The site on this type II toxin-antitoxin system Phd/YefM family antitoxin from Akkermansia poses a mixed chemical problem. A binder has to cover nonpolar side chains spread along helices, accommodate the acidic residues beside them, and satisfy the backbone hydrogen bonds of an exposed strand.

Target sequence: MTTITYSAARKELAQTIKNVLDNREPITISKKEGKVIMMPLEDWNAWQETFTLLSNPHMAQKLEQGIEEFNNNRNLIRKTQEDLKSLEQ

The starting design is an 85-residue minibinder: SDPNAEIYVSPTFIAVAREKFSKELAKIQKVEDDAGDSDDPEEVKAELKRLFKKLLKKVRRFMRIHLGDASDEVSKLVLLLIMEQ

Predicted complex (target, then binder):
């Protein structure tokens, strides 16, 4: 995670915000008193929604299974670009 | 660009995503349902396009969180499959 100083962020605030939004990665802004994270609001909201999803044990189990299936190539269905085009109709 | 290129998806992941994005899907369905009462079909089409693009961004974020960098093609396929009735 990239860290910049408060002075650097203040001097180039508009560009700093633009970079965070464009790169879709959080940054740390450091000050003597402590550090803060700057991140896209939509990414924060997605993480909050993920925490809510995982608080439901049934959904958490299904999500873990789906992730395992993708990562281990198990129980996958095959689609082609032609299938993708037909779905877009 | 290869029409026979294969894309693999987990049906279990699709089911979770469909449930996760049920509010967004309902909003799209409502716009589609209300289209029969609309005097401006181009406005309905524009609104559906906007909602579709917004949901695709959310699906892409969801995929990135749980699966890492998924291709845009896989993310689009996931979106299309969760929208399928």
């Amino acid at each position: 995670m990239t860290t910049i100083t408060y002075s650097a962020a203040r001097k180039e605030l508009a560009q700093t915000i633009k970079n965070v939004l464009d790169n879709r990665e959080p940054i740390t802004i450091s000050k003597k008193e402590g550090k803060v994270i700057m991140m896209p609001l939509e990414d924060w909201n997605a993480w909050q929604e993920t925490f809510t999803l995982l608080s439901n044990p049934h959904m958490a189990q299904k999500l873990e299974q789906g992730i395992e299936e993708f990562n281990n190539n198990r129980n996958l269905i095959r689609k082609t670009q032609e299938d993708l085009k037909s779905l877009e109709q | 660009s290869d029409p026979n290129a294969e894309i693999y998806v987990s049906p279990t992941f699709i089911a979770v995503a469909r449930e996760k994005f049920s509010k967004e899907l309902a909003k799209i369905q409502k716009v589609e349902d209300d289209a029969g009462d609309s005097d401006d079909p181009e406005e309905v089409k524009a609104e559906l396009k906007r909602l579709f693009k917004k949901l695709l961004k959310k699906v892409r974020r969801f995929m990135r969180i749980h699966l890492g960098d998924a291709s845009d093609e896989v993310s689009k396929l996931v979106l299309l499959l969760i929208m399928e009735q």

All structures and binding effects described here are computed, and none has been measured. In the starting model, the binder's short strand pairs with target I77 and K79. Its first helix lies along the target from M59 to F70, its second reaches from target E42 to F70, and its third meets target L84 and L87. Each trial makes one or more substitutions in the template, the best binder so far, and is compared with it.

## Trial 1: position 67

Changing L to F at position 67 leaves predicted binding about the same. The leucine, in the binder's second helix, rests against target I67 and F70, and the phenylalanine keeps both partners. This nonpolar patch appears to accept either shape. The template keeps L67.

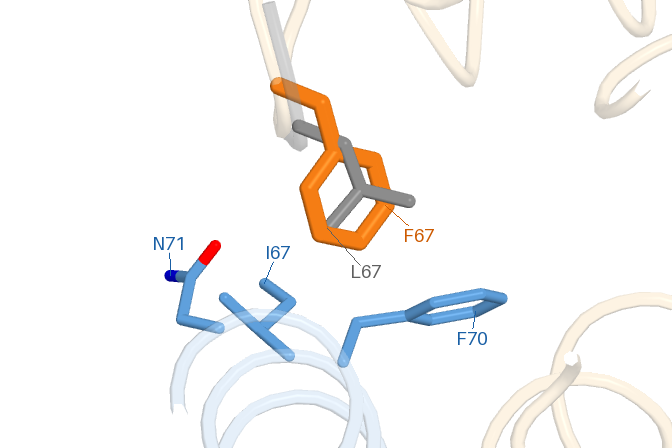
L to F at binder position 67, with the old side chain in gray, the new one in orange, and target I67, F70 and N71 in blue. Here and below, any dashes link polar atoms that lie close in one sampled model; a bond that most other predictions lack is treated as absent in the text.

## Trial 2: position 62

The variant with F to V at position 62 underperforms in silico. Binder F62 extends from the second helix to target L53, whereas the valine variant cannot be placed reliably on the target. Valine may be too small or the wrong shape to replace the ring. F62 stays.

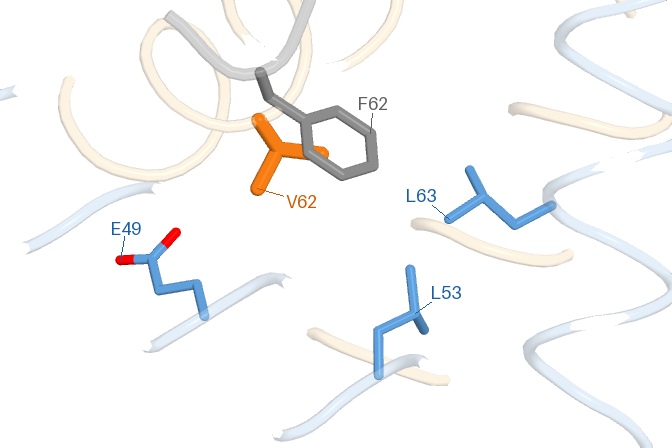
F to V at binder position 62, near target E49, L53 and L63.

## Trial 3: positions 10 and 67

Combining S to T at position 10 with L to F at position 67 is computed to be unfavorable. Binder S10, in the loop after the strand, hydrogen bonds to target E69 and touches F70, while binder L67 meets target I67 and F70. The variant's own contacts are uncertain. Since F67 alone makes little difference, suspicion falls on threonine, whose extra methyl group may crowd the loop. Neither substitution is kept.

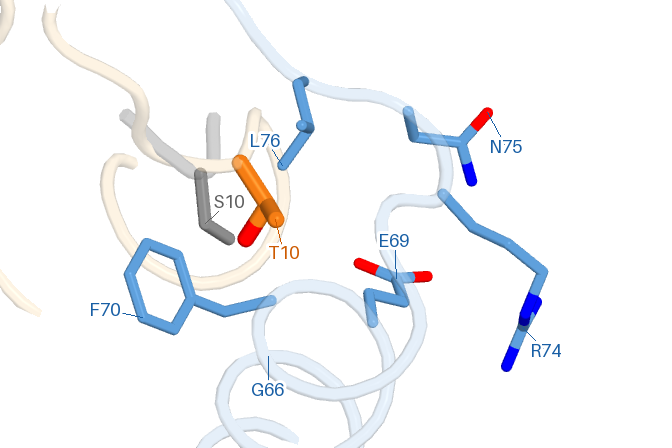
S to T at binder position 10, with target residues including G66, E69 and F70.

## Trial 4: positions 20 and 65

With K to Y at position 20 and I to V at position 65, predicted binding is weaker. In the template, K20 of the first helix forms a salt bridge with target E49, and I65 of the second lies against target A46 and W47. No dependable complex emerges, and the loss of a charge cannot be separated from the loss of nonpolar bulk. The template stands.

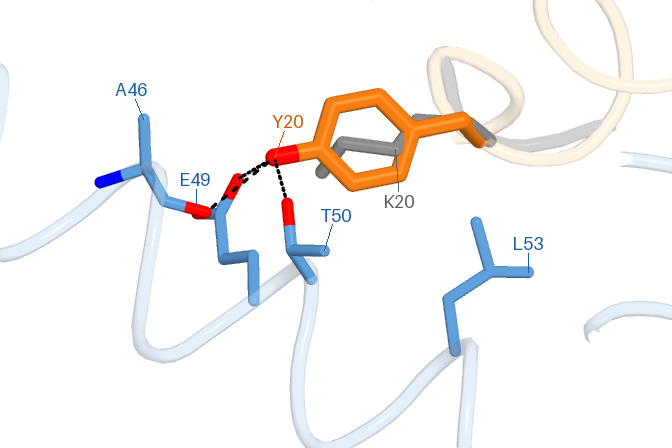
K to Y at binder position 20, beside target A46, E49, T50 and L53.

## Trial 5: positions 5 and 65

A to I at position 5, together with I to A at position 65, underperforms in silico. Binder A5 sits in a loop and bonds to target Q81 through its backbone. Alanine at 65 would offer target A46 and W47 much less surface than isoleucine does. That is a plausible cost, but the variant's placement is unresolved and either substitution could be responsible. Both are dropped.

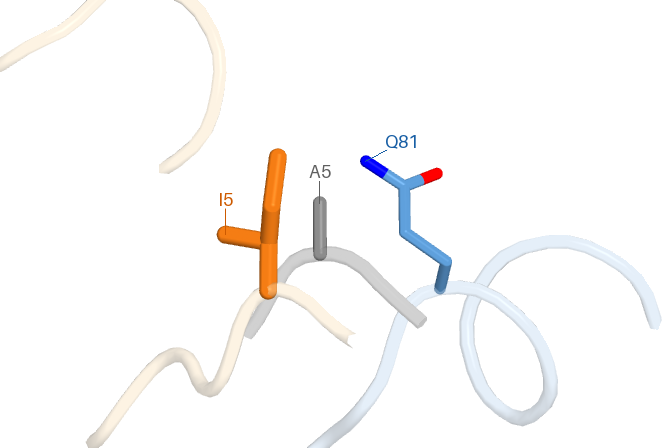
A to I at binder position 5, next to target Q81.

## Trial 6: position 9

V to L at position 9 is computed to be roughly neutral. Either residue in the binder's strand touches target F70 and I77 and pairs with the I77 backbone, so there seems to be room for the extra carbon. The backbone bond from binder A5 to target Q81 is lost without evident penalty. V9 remains.

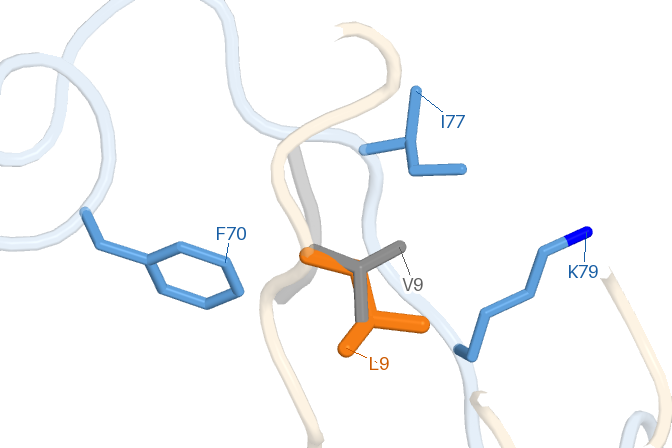
V to L at binder position 9, among target F70, I77 and K79.

## Trial 7: position 66

On changing H to N at position 66, the modelled interface improves greatly. The histidine, in the second helix, contacts target T50, L63 and I67. Asparagine keeps L63 and I67 but releases T50, which binder I65 now reaches. One reading is that the imidazole ring crowds this spot and a smaller amide lets the helix settle. This variant becomes the template.

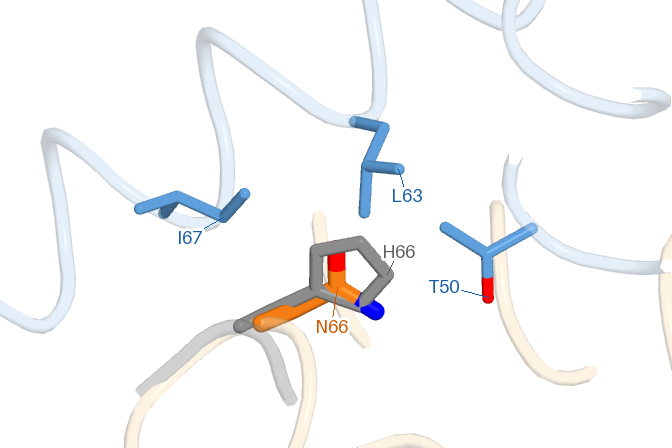
H to N at binder position 66, facing target T50, L63 and I67.

## Trial 8: positions 13 and 20

F to A at position 13 and K to T at position 20 make predicted binding far weaker. Binder F13, in the first helix, covers target L63, G66 and F70, where the glycine leaves room for a large ring. The pair removes both that ring and the lysine that bridges to target E49, and no trustworthy arrangement is found. This trial alone cannot apportion the damage, and the template is unchanged.

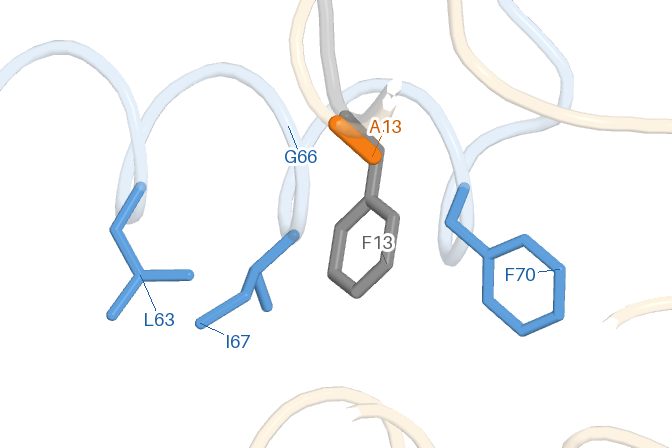
F to A at binder position 13, opposite target L63, G66, I67 and F70.

## Trial 9: positions 2 and 7

Pairing D to Q at position 2 with I to Q at position 7 is computed to be unfavorable. Binder D2 only grazes target Q81, and Q2 has no lasting partner. In the strand, Q7 preserves the backbone bond to target K79. Binder P3, however, loses its backbone bonds to target Q81 and E82, while binder R64 gains a salt bridge to target D43. The binder's N-terminal loop may be loosened by either substitution, and neither is retained.

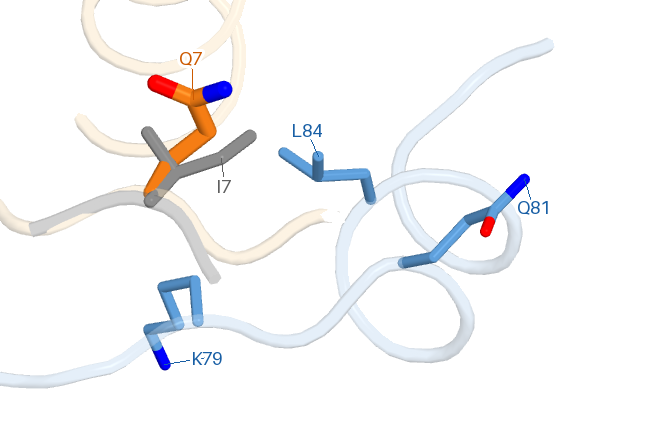
I to Q at binder position 7, alongside target K79, Q81 and L84.

## Trial 10: position 20

On its own, K to T at position 20 underperforms in silico. The salt bridge to target E49 gives way to a glancing contact with target L53, which binder V16 also picks up. Short, beta-branched threonine may offer too little in exchange, and it generally suits helices poorly. The setback is smaller than in trial 8, suggesting that removing F13 adds a cost of its own. The substitution is not kept.

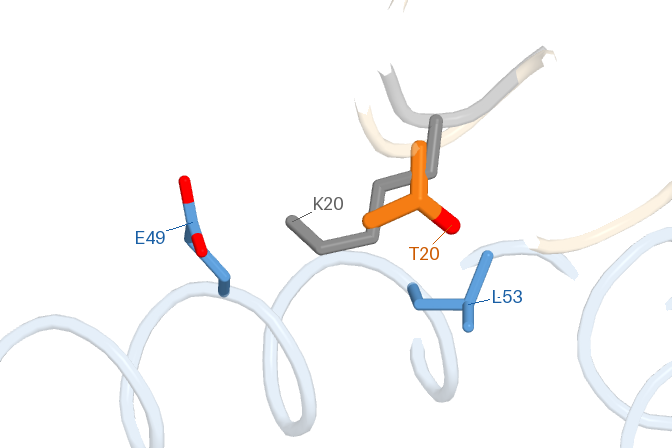
K to T at binder position 20, near target E49 and L53.

## Trial 11: position 11

After P to A at position 11, predicted binding is essentially unchanged. Both residues touch target I77 from the start of the first helix. Alanine, which has the backbone NH that proline lacks, adds a backbone bond to target N75, and binder T12 gains bonds to target E69 and N75. Binder L81 shifts from target L87 to I77. The added bonds bring no evident benefit, so P11 stays.

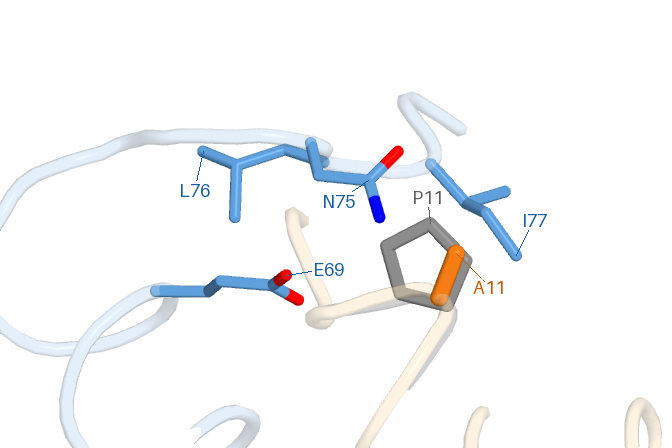
P to A at binder position 11, with target E69, N75, L76 and I77.

## Trial 12: position 62

With F to L at position 62, the modelled interface deteriorates. In this template the ring contacts target L53 and L63, whereas leucine merely brushes T50. Some contacts form elsewhere, but binder V9, L80 and L81 lose their packing against target I77, L84 and L87, respectively. As with valine, a smaller aliphatic group seems unable to stand in for the ring. F62 is retained.

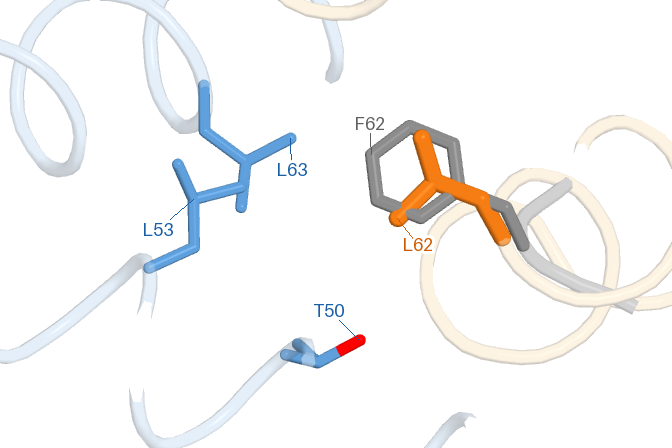
F to L at binder position 62, beside target T50, L53 and L63.

## Trial 13: positions 7 and 65

I to V at position 7 plus I to H at position 65 is computed to be strongly unfavorable. In the template, I7 pairs with the backbone of target K79, and I65 sits against target A46, W47 and T50. The variant yields no reliable binding geometry. A polar ring may fit that largely nonpolar patch badly, although a contribution from valine cannot be excluded. Both substitutions are discarded.

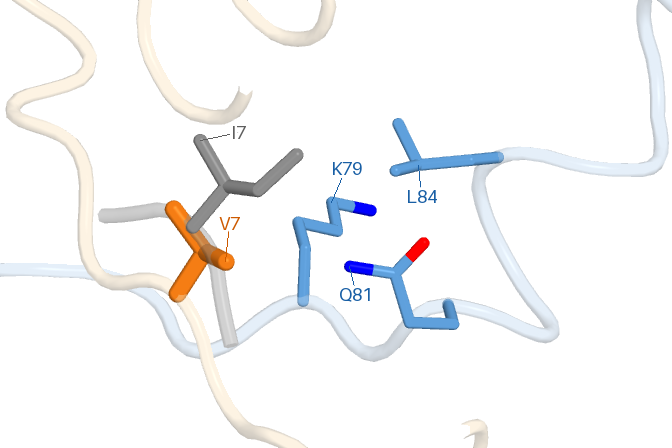
I to V at binder position 7, near target K79, Q81 and L84.

## Trial 14: positions 20 and 52

The variant with K to Q at position 20 and F to R at position 52 outperforms the template in silico. Q20 trades the salt bridge to target E49 for packing against target L53, so that bridge appears dispensable. Position 52, in the second helix, has no persistent target contact before or after. Binder S10 gains packing against target E69, and binder P3 loses its bond to target Q81. Glutamine may reach L53 better than threonine does, but arginine could also help indirectly. Both enter the template.

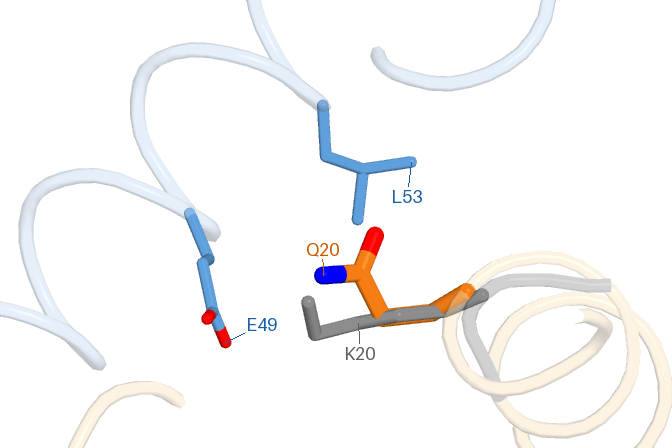
K to Q at binder position 20, with target E49 and L53.

## Trial 15: position 11

P to R at position 11 performs on a par with the template in silico. Arginine keeps the contact with target I77 and adds packing and a backbone bond to target N75. Elsewhere, binder I7 gains contact with target Q81 and L84, while binder E6 and K76 lose packing against target R78 and E88. The position appears tolerant, and proline remains.

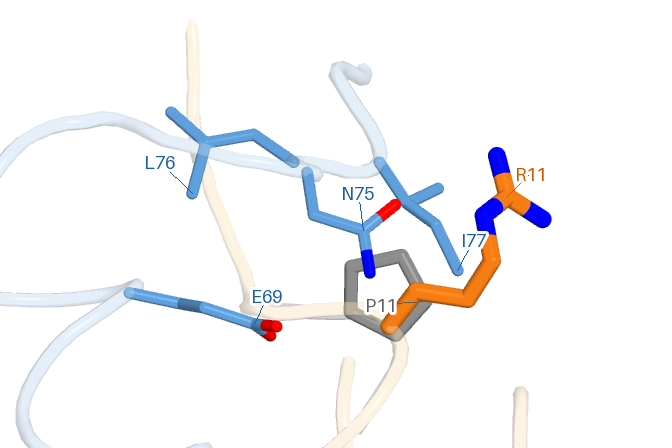
P to R at binder position 11, among target E69, N75, L76 and I77.

## Trial 16: position 62

F to I at position 62 weakens predicted binding. Isoleucine still touches target L53, binder F13 loses target G66, and binder I7 and V16 gain contacts. These shifts do not clearly explain the result, but valine, leucine and isoleucine all falling short suggests that the ring's size or flatness matters. The template keeps F62.

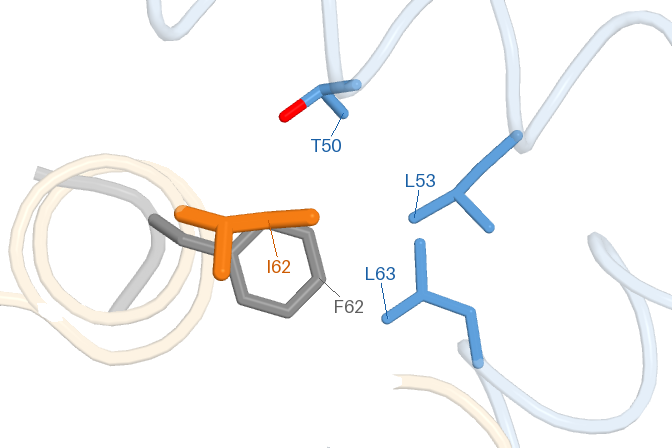
F to I at binder position 62, facing target T50, L53 and L63.

## Trial 17: position 19

With E to Y at position 19, predicted binding is stronger. The glutamate, in the first helix, lies against target M59, and tyrosine spans both M59 and L53. An aromatic ring probably covers these nonpolar side chains better than a carboxylate, which is costly to shield from water. Y19 joins the template.

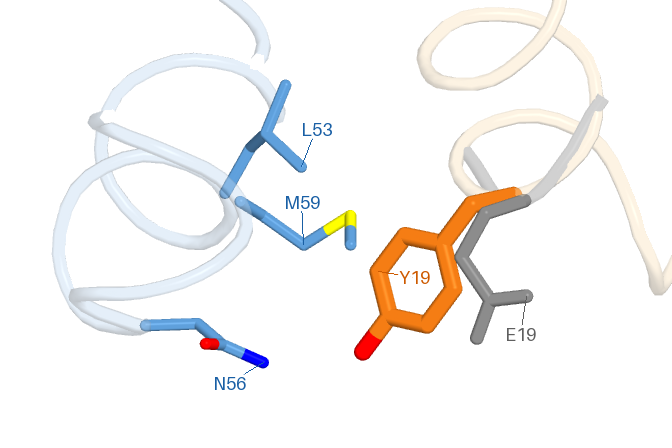
E to Y at binder position 19, near target L53, N56 and M59.

## Trial 18: positions 64 and 66

When R to M at position 64 accompanies N to L at position 66, the modelled interface deteriorates. M64 has no stable target partner and removes a positive charge near target R24, but binder R61 now approaches R24. L66 keeps target L63 and I67 and adds T50, as histidine does, while binder S10, F13 and V74 lose packing against target E69, G66 and F70. Renewed crowding at 66 is plausible, though the pair does not isolate it. Neither is adopted.

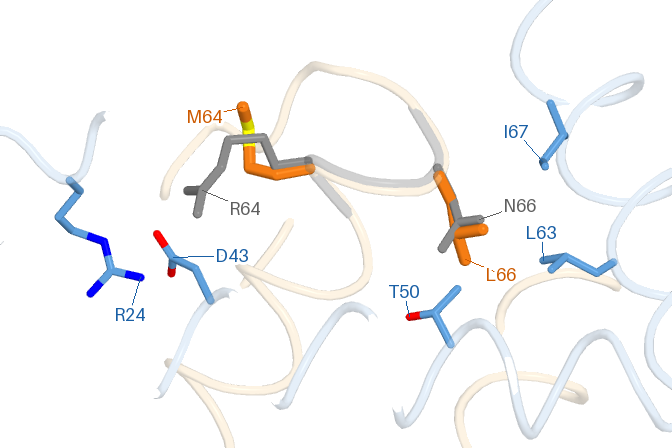
N to L at binder position 66 and R to M at position 64, with target R24, D43, T50, L63 and I67.

## The resulting design

The best design is the template from trial 17, which far outperforms the start in silico. It carries E to Y at position 19, K to Q at position 20, F to R at position 52 and H to N at position 66, and its interface is predicted with confidence.

Final sequence: SDPNAEIYVSPTFIAVARYQFSKELAKIQKVEDDAGDSDDPEEVKAELKRLRKKLLKKVRRFMRINLGDASDEVSKLVLLLIMEQ

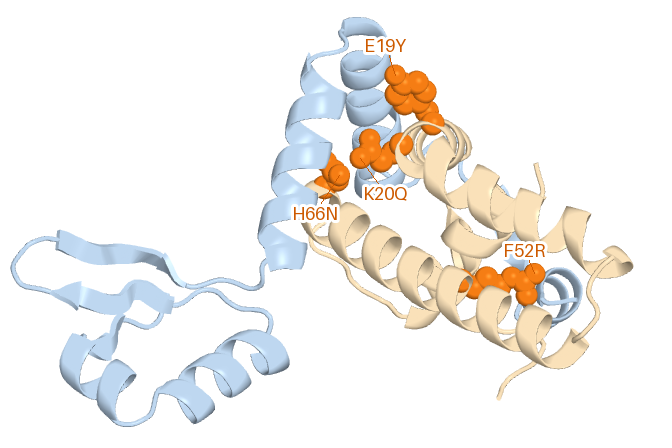
The whole final complex, with the target in pale blue, the binder in pale orange, and side chains that differ from the start as orange spheres.

The predictions favor a binder that pairs its backbone with the target from I77 to E82 and covers the nonpolar helical surface with aromatic rings. Binder Y19 and F62 both meet target L53, and binder F13, on less direct evidence, is preferred over alanine above target G66. The largest computed gain comes from a compact asparagine at position 66, with neighboring I65 against target A46, W47 and T50. Binder Q20 is favored in combination with R52. Around this core, binder S10 and T12 hydrogen bond to target E69, binder R61 pairs with target E42 and D43, and the third helix's leucines cover target L84 and L87, though most of these positions are not varied here.

Binder positions 9, 11 and 67 tolerate the replacements tried without gaining from them. The predictions disfavor aliphatic residues at 62, histidine at 66, and threonine at 20 and probably at 10. They also suggest caution with leucine at 66, smaller or polar residues at 65, and replacements of I7, all of which underperform in silico but are seen only alongside another substitution.